A tyrosine on one of the target's helices stands out in a site otherwise rich in leucines and lysines. The target is an HTH domain-containing protein from Ligilactobacillus, possibly just one domain of it, and the binder is a 63-residue, three-helix miniprotein. All structures and binding effects here are computed, not measured.

Target: MNVLNYQLFKILTTNDSITVDRLVSELQVSKKTLQKYITSLNEELGEIAEIQEKNQKYYLKVEDYARLAKFQTHYLKTTLDFNNPLKRQAYILLMLIKSKGYMLLDDLSEYLMVSKGTINRDIKEIKLLLKDYDTTIRSVSNNGVMLESKEDCQIAFILLL

Starting binder: MLTEEEREEAFLFLFMYAEIKRQLKKQGKKNGGKDAEKALKEFLEDFPEEYKLMKRYVKEDFS

Predicted complex (target, then binder):
Amino acid sequence: MNVLNYQLFKILTTNDSITVDRLVSELQVSKKTLQKYITSLNEELGEIAEIQEKNQKYYLKVEDYARLAKFQTHYLKTTLDFNNPLKRQAYILLMLIKSKGYMLLDDLSEYLMVSKGTINRDIKEIKLLLKDYDTTIRSVSNNGVMLESKEDCQIAFILLL
Amino acid sequence: MLTEEEREEAFLFLFMYAEIKRQLKKQGKKNGGKDAEKALKEFLEDFPEEYKLMKRYVKEDFS
């Protein structure tokens, strides 16, 4: 299992459908490479589900919802490593919690050794997660970000529940 | 007291758990939600030591 197969799976499970152009843009790959990942993921899904195209969009046609839900939990737990976007996003959030608010994008980019564009995409994903918990990350000036919540301990506790 | 390494492991598991919940919740809305809730419960049951560490982290560092 690789990082791009995880990202493709995540996009397909969190969207009803998605265009080829948007997948290419979000995954930062060629259309040829995208088709390779679609084929690979379809093989892993087997009889549980299939990535299908309809009206120039991709979607996940599910044959067995119970098995898909179990597949999702297994798939997610097996993909953590330091270069995985999920692990990087967790570390960004942890650093924001520890900083008690404000961090520079330059510092995040330098520490994690990725571009500011990558950090901004990660923050977008973290904001989607935090949305269910009345918490967000706000831009401060041109180069800073700030975690907005009621209290730091609430963030970790809220994620648990 | 948890070590810094244990705190980082606990937080990574917590973040993964929260993200699994979010993805299963969206999937569950499409099919009624019952299978998603069962899968989440089974996930926690499959990782009891990590779940215990995660709960301890939240209690010790954020309560």
């Amino acid at each position: 299992m690789n990082v791009l197969n995880y990202q493709l799976f995540k996009i397909l499970t969190t969207n009803d459908s998605i265009t080829v152009d948007r997948l290419v843009s979000e995954l930062q790959v060629s259309k040829k490479t995208l088709q390779k990942y679609i084929t690979s993921l379809n093989e892993e899904l087997g009889e549980i589900a299939e990535i299908q195209e309809k009206n120039q969009k991709y979607y996940l046609k599910v044959e067995d919802y119970a098995r898909l839900a179990k597949f999702q939990t297994h798939y997610l737990k097996t993909t953590l490593d330091f270069n995985n976007p999920l692990k990087r996003q967790a570390y960004i959030l942890l650093m924001l919690i520890k900083s008690k608010g404000y961090m520079l994008l330059d510092d995040l980019s330098e520490y994690l050794m990725v571009s500011k564009g990558t950090i901004n995409r990660d923050i977008k994903e973290i904001k989607l997660l935090l949305k269910d918990y009345d918490t967000t990350i706000r831009s401060v000036s041109n180069n800073g970000v700030m975690l907005e919540s009621k209290e730091d301990c609430q963030i970790a506790f809220i994620l648990l529940l | 007291m948890l070590t810094e390494e244990e705190r980082e492991e606990a937080f990574l598991f917590l973040f993964m758990y929260a993200e699994i919940k979010r993805q299963l919740k969206k999937q569950g809305k499409k099919n009624g939600g019952k299978d998603a809730e069962k899968a989440l419960k089974e996930f926690l049951e499959d990782f009891p030591e990590e779940y215990k560490l995660m709960k301890r982290y939240v209690k010790e560092d954020f309560s």

Each design makes substitutions in the incumbent, the best binder so far, and is compared with it.

## Design 1

Q: What happens with E19V in helix 1 and M54F in helix 3?

A: Computed binding goes down. Valine touches target L86 and L129 but cannot keep the glutamate's salt bridge to target K10. Position 54 moves from target L160 to L161, and the pose shifts. Either change could be responsible.

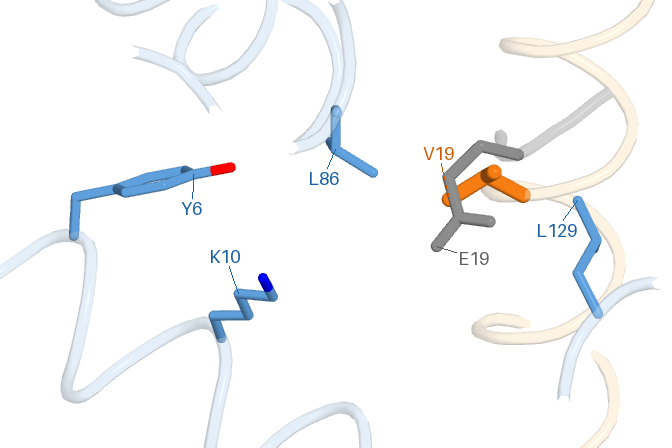
E19V near target K10, L86 and L129, with the old side chain gray, the new orange and the target blue. Throughout, dashed lines are the polar contacts of just the one model drawn; the description keeps to bonds found in a majority of the models.

## Design 2

Q: How do the helix 1 neighbors L14R and F15G fare?

A: They bring a large predicted loss, with no reliable pose. Binder L14 normally rests against target A156, L159 and L160, and F15 against L86, Q89, A90, L93 and L129. Adding charge and removing a ring probably both disturb this largely nonpolar surface.

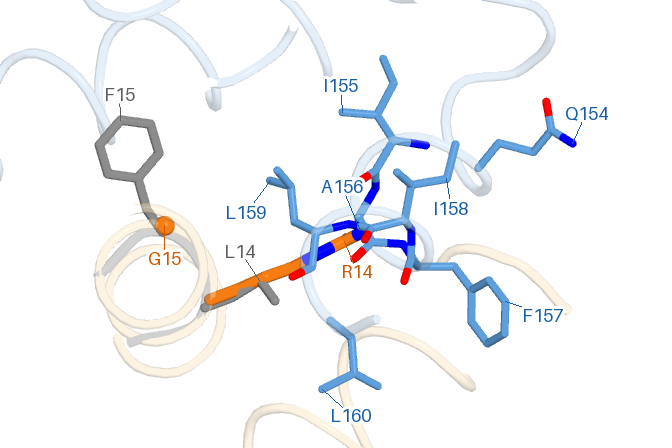
F15G and L14R, overlaid on the earlier pose, near target A156, L159 and L160.

## Design 3

Q: What about L12Y in helix 1 with V58I in helix 3?

A: Computed binding is essentially unchanged. Tyrosine keeps target K87 and adds L80 and L86, while isoleucine adds target A156. Losses elsewhere, including binder E42's salt bridge to target K70, may offset this. The starting binder stays.

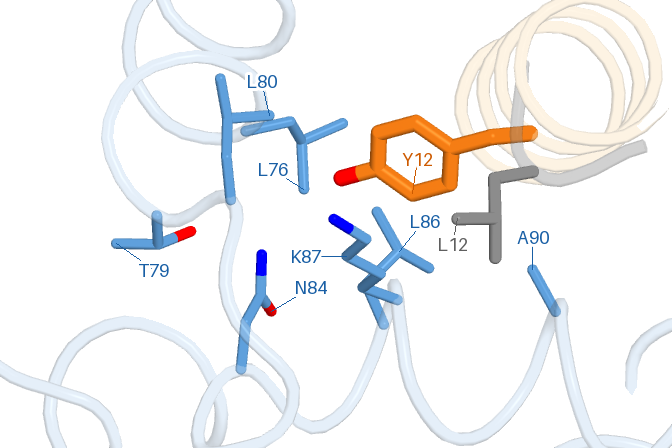
L12Y beside target L80, L86 and K87.

## Design 4

Q: What does A39N in helix 2 do alongside M54F?

A: The pair underperforms in silico. Asparagine gives up alanine's contact with target A69. As in design 1, the pose shifts and F54 meets target L161 instead of L160, making the shared M54F a suspect.

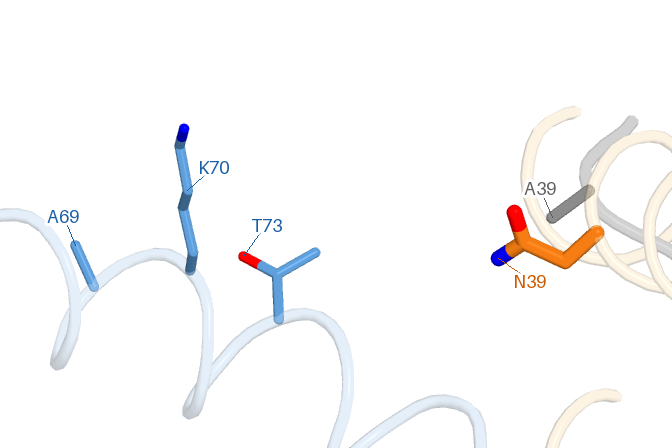
A39N near target A69, K70 and T73.

## Design 5

Q: What follows from F11M in helix 1 and A36V in helix 2?

A: They are predicted to impair binding severely, leaving the placement uncertain. Binder F11 covers target A90, L93, L94 and I97, whereas A36 only grazes target A69. Flexible methionine may fill that hydrophobic patch poorly, though valine could contribute.

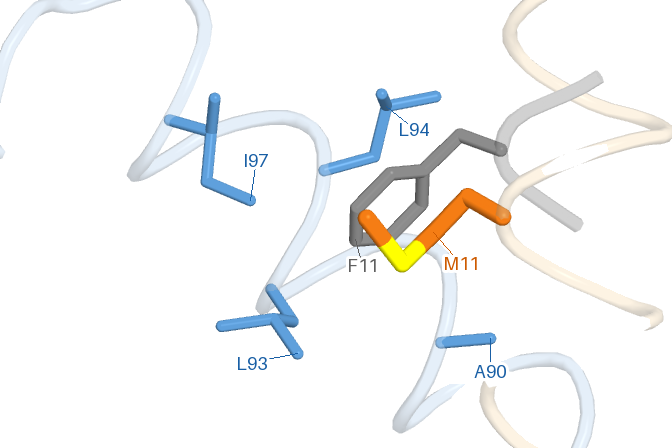
F11M with target A90, L93, L94 and I97.

## Design 6

Q: How does L12D fare with the loop substitution N31L?

A: Computed binding falls sharply, and no dependable pose emerges. In the incumbent, L12 lies against target K87 and N31 against target Y65. Aspartate might pair with the lysine, but offers little nonpolar surface for packing.

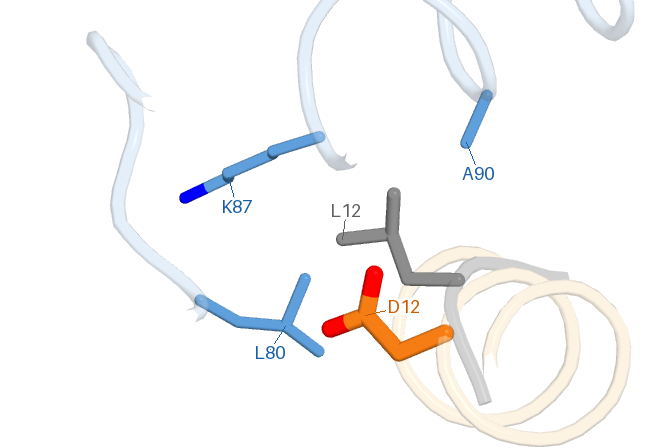
L12D, overlaid on the earlier pose, near target L80, K87 and A90.

## Design 7

Q: What comes of L12N and R22Q, both in helix 1?

A: The predicted loss is large, with no trustworthy pose. Glutamine removes a positive charge near target K10, but also shortens a side chain that lies along target L128 and L129. Position 12 again turns small and polar.

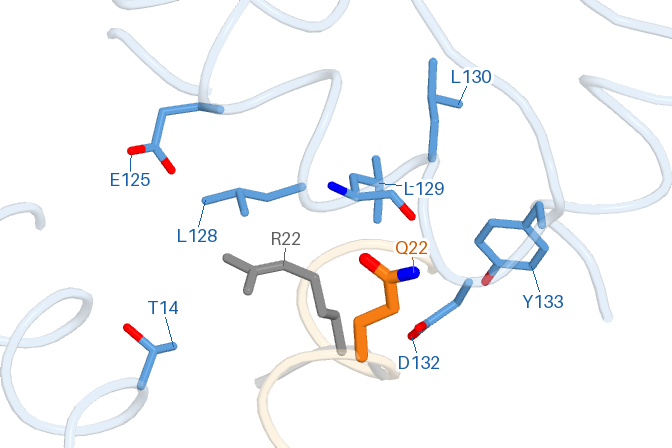
R22Q, overlaid on the earlier pose, near target L128 and L129.

## Design 8

Q: And L12N with R22E?

A: This too is computed to be strongly unfavorable, with the pose unresolved. A charge complementary to target K10 does not rescue it. Since both designs carry L12N, neither reveals what position 22 prefers.

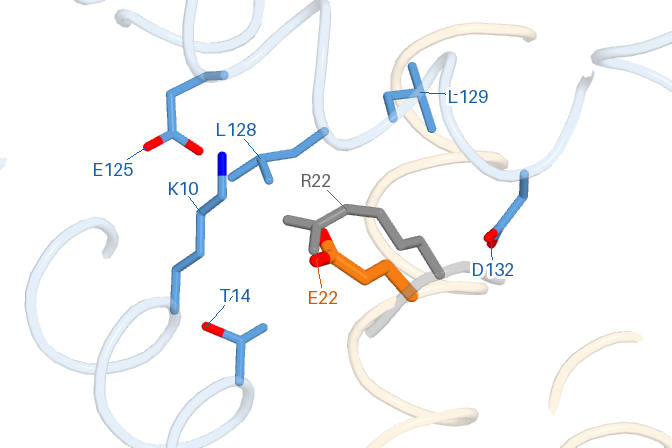
R22E, overlaid on the earlier pose, near target K10, L128 and L129.

## Design 9

Q: What happens when N31Q accompanies V58I?

A: The design outperforms the incumbent in silico and replaces it. Position 31 goes from resting on target Y65 to hydrogen-bonding with it through the binder backbone. Position 58 loses steady contact with target F157 and L160, while binder M16 gains target T73 and L76. The benefit may come from this resettling, but neither substitution is tested alone.

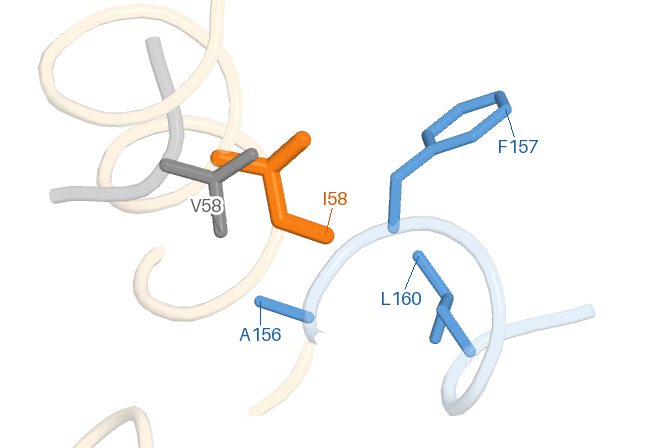
V58I near target A156, F157 and L160.

## Design 10

Q: How do A39M in helix 2 and F47R in the following loop fare?

A: Computed binding drops steeply. Binder A39 had touched target Y65 and A66, and F47 target K70 and T73. Neither replacement holds a contact, and the pose moves. Methionine may be too bulky, and the lysine may repel arginine.

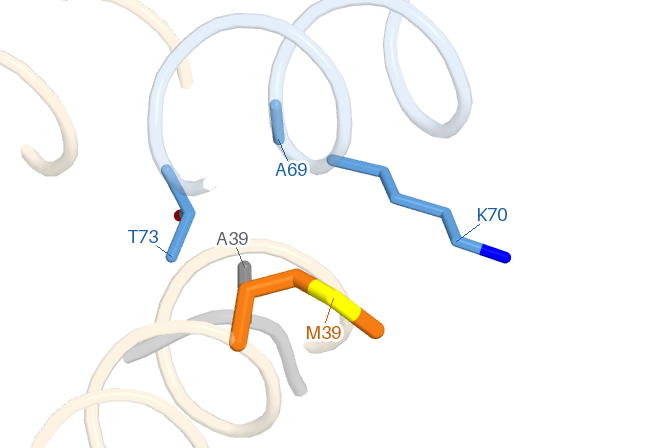
A39M near target A69, K70 and T73, with the old binder overlaid on the new pose.

## Design 11

Q: What about K21L in helix 1 with G32A in the first loop?

A: The result is a predicted loss. Both original residues only skim the target, K21 at target Y133 and L160, and G32 at target Y65. Leucine still brushes L160 and alanine has no steady contact. Such marginal changes leave the outcome unexplained.

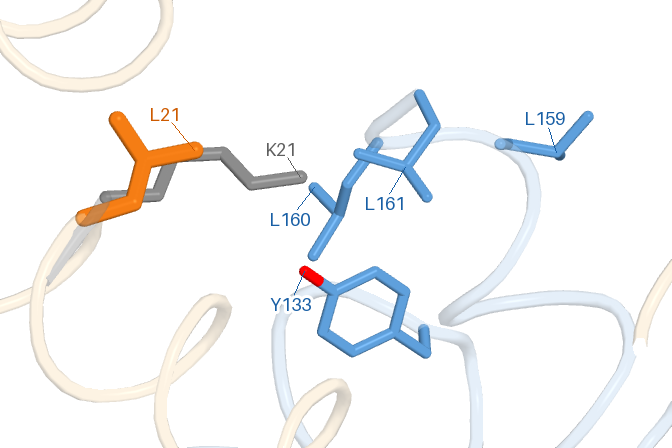
K21L near target Y133, L160 and L161.

## Design 12

Q: What do Q23E in helix 1 and Y57R in helix 3 do?

A: They underperform badly in silico, giving no credible pose. Binder Q23 touches target T13 and hydrogen-bonds to Q72, while binder Y57 hardly reaches target L94. Glutamate lacks the amide's hydrogen-bond donor, which may matter, though arginine could share the blame.

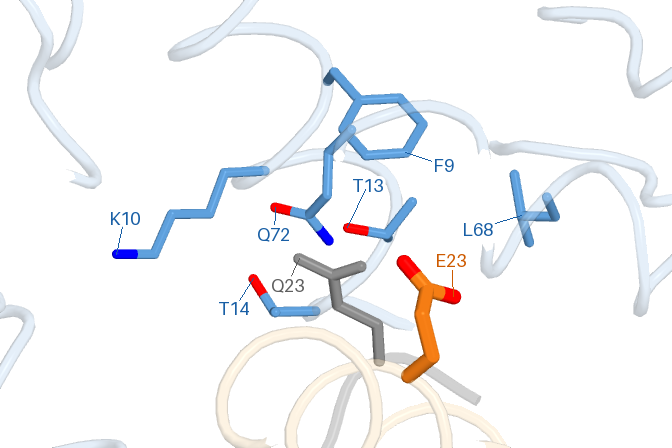
Q23E, overlaid on the earlier pose, near target T13 and Q72.

## Design 13

Q: How does F11W fare with K55R in helix 3?

A: The combination is predicted to impair binding. Tryptophan keeps phenylalanine's contacts, adds target A156 and hydrogen-bonds to the backbone of target A90. Arginine newly grazes target L160. However, binder E4 loses its salt bridge to target K98, and Q23 its bond to target Q72. The larger ring may nudge helix 1.

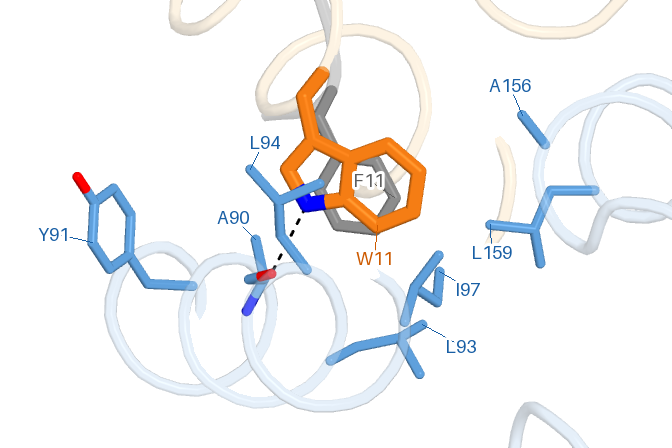
F11W among target A90, L93, L94, I97 and A156.

## Design 14

Q: What follows from K26R in helix 1 and F62K near the C-terminus?

A: Computed binding goes up, and this becomes the incumbent. Arginine trades lysine's salt bridge with target D16 for a hydrogen bond to the backbone of target T14, a natural partner for its guanidinium group. Position 62 nearly lets go of target Q154, which now bonds to binder I58's backbone. Credit belongs to the pair.

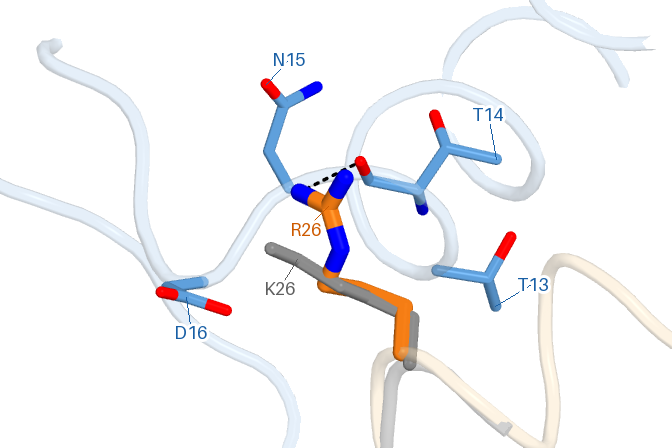
K26R beside target T14, N15 and D16.

## Design 15

Q: What comes of F13L and Q27R in helix 1?

A: They give a large predicted loss. Position 13 barely meets the target either way. Binder Q27, though, hydrogen-bonds to the backbone of target L12, T13 and N15, and arginine exchanges this network for a bond to target L60's backbone. Glutamine's shorter amide probably fits better.

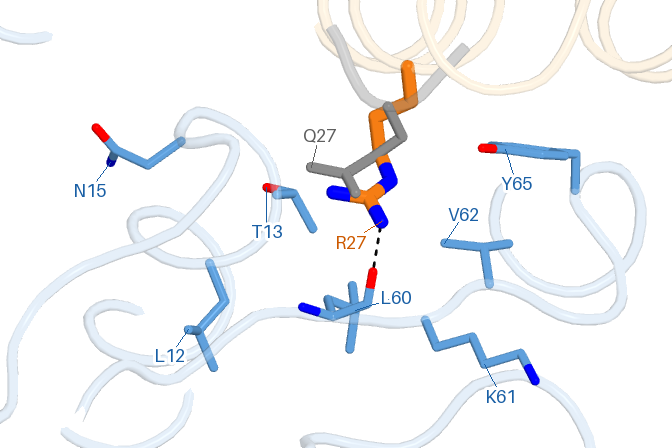
Q27R near target L12, T13, N15 and L60.

## Design 16

Q: How does F15Y fare with F43L in helix 2?

A: Computed binding declines. Tyrosine keeps most of phenylalanine's contacts but loses target I126, and leucine keeps target A69 and K70 but loses T73. The hydroxyl may suit its nonpolar surroundings poorly, and leucine covers less surface.

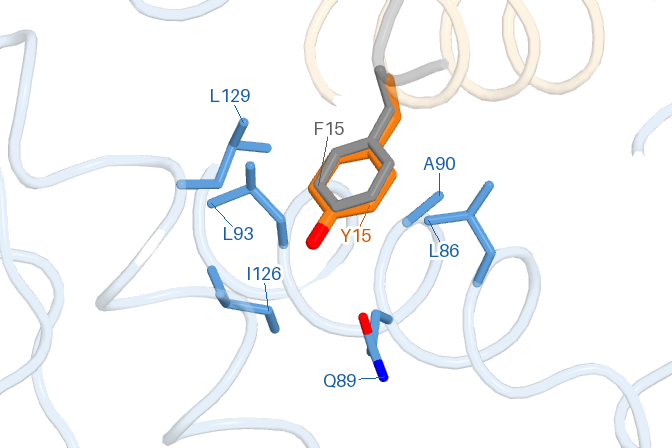
F15Y among target L86, L93, I126 and L129.

## Design 17

Q: What about L12F with K34Q in helix 2?

A: This is computed to be highly unfavorable. Phenylalanine keeps target K87 but swaps L76 for L80, and binder M16 loses target Q72 and L86. Position 34 has no steady contact before or after. Ring size alone is a weak explanation, since tyrosine was tolerated in an earlier background.

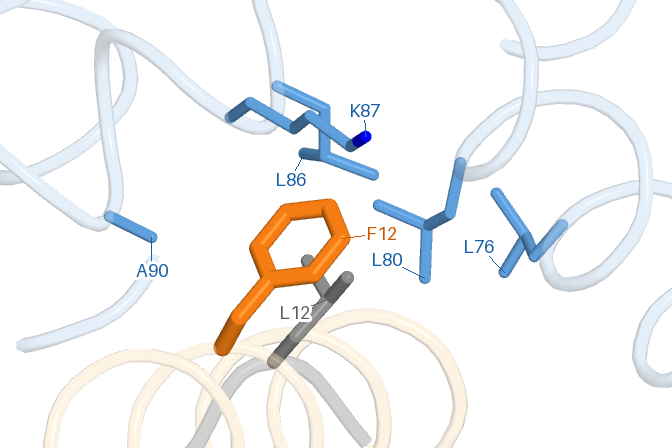
L12F near target L76, L80 and K87.

## Design 18

Q: What happens when F15Y is paired with I20Q in helix 1?

A: The design underperforms by a wide margin in silico. Tyrosine loses target L86 and I126. Position 20, formerly against target A69 and Q72, now hydrogen-bonds to Q72 and reaches Y65, but the pose shifts. Adding polarity at two packed positions probably costs more than the bond returns.

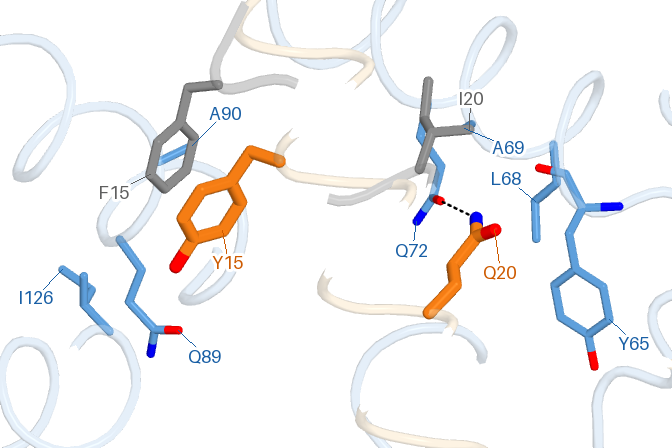
F15Y and I20Q near target Y65, A69, Q72 and I126.

## What the target wants

Design 14 is the best overall. It carries N31Q, V58I, K26R and F62K, and is predicted to bind far better than the start, with a confidently modelled interface.

Final binder: MLTEEEREEAFLFLFMYAEIKRQLKRQGKKQGGKDAEKALKEFLEDFPEEYKLMKRYIKEDKS

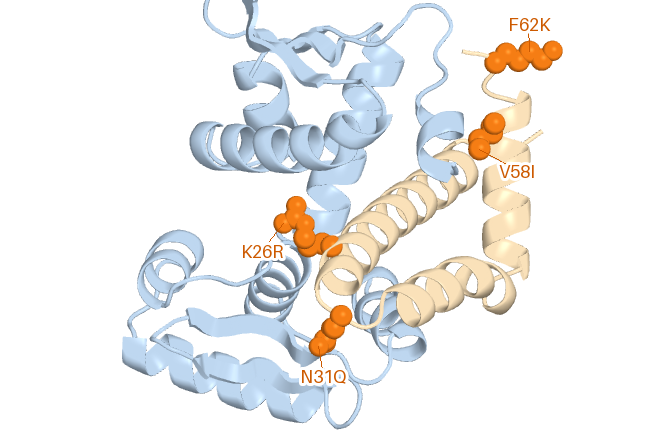
The final complex, with the target pale blue, the binder pale orange and substituted side chains as orange spheres.

Every substitution is tested in a pair, so individual preferences remain inferences. The predictions favor a hydrophobic face on binder helix 1: F11 and F15 against the target patch around A90 and L93, L14 against target L159 and L160, and nonpolar side chains at binder positions 12 and 20.

Farther along, they favor hydrogen bonding: binder Q23 to target Q72, R26 and Q27 to the target backbone from L12 to N15, and Q31's backbone to target Y65. Behind these, they favor a small binder A39, aromatic F43 and F47 against target K70 and T73, and I58 with K62 by the target's C-terminal end.

The predictions argue against small polar residues at binder position 12, replacing either central phenylalanine even with another aromatic, charges at 14, 23, 27 or 47, and extra bulk at 39 or 54.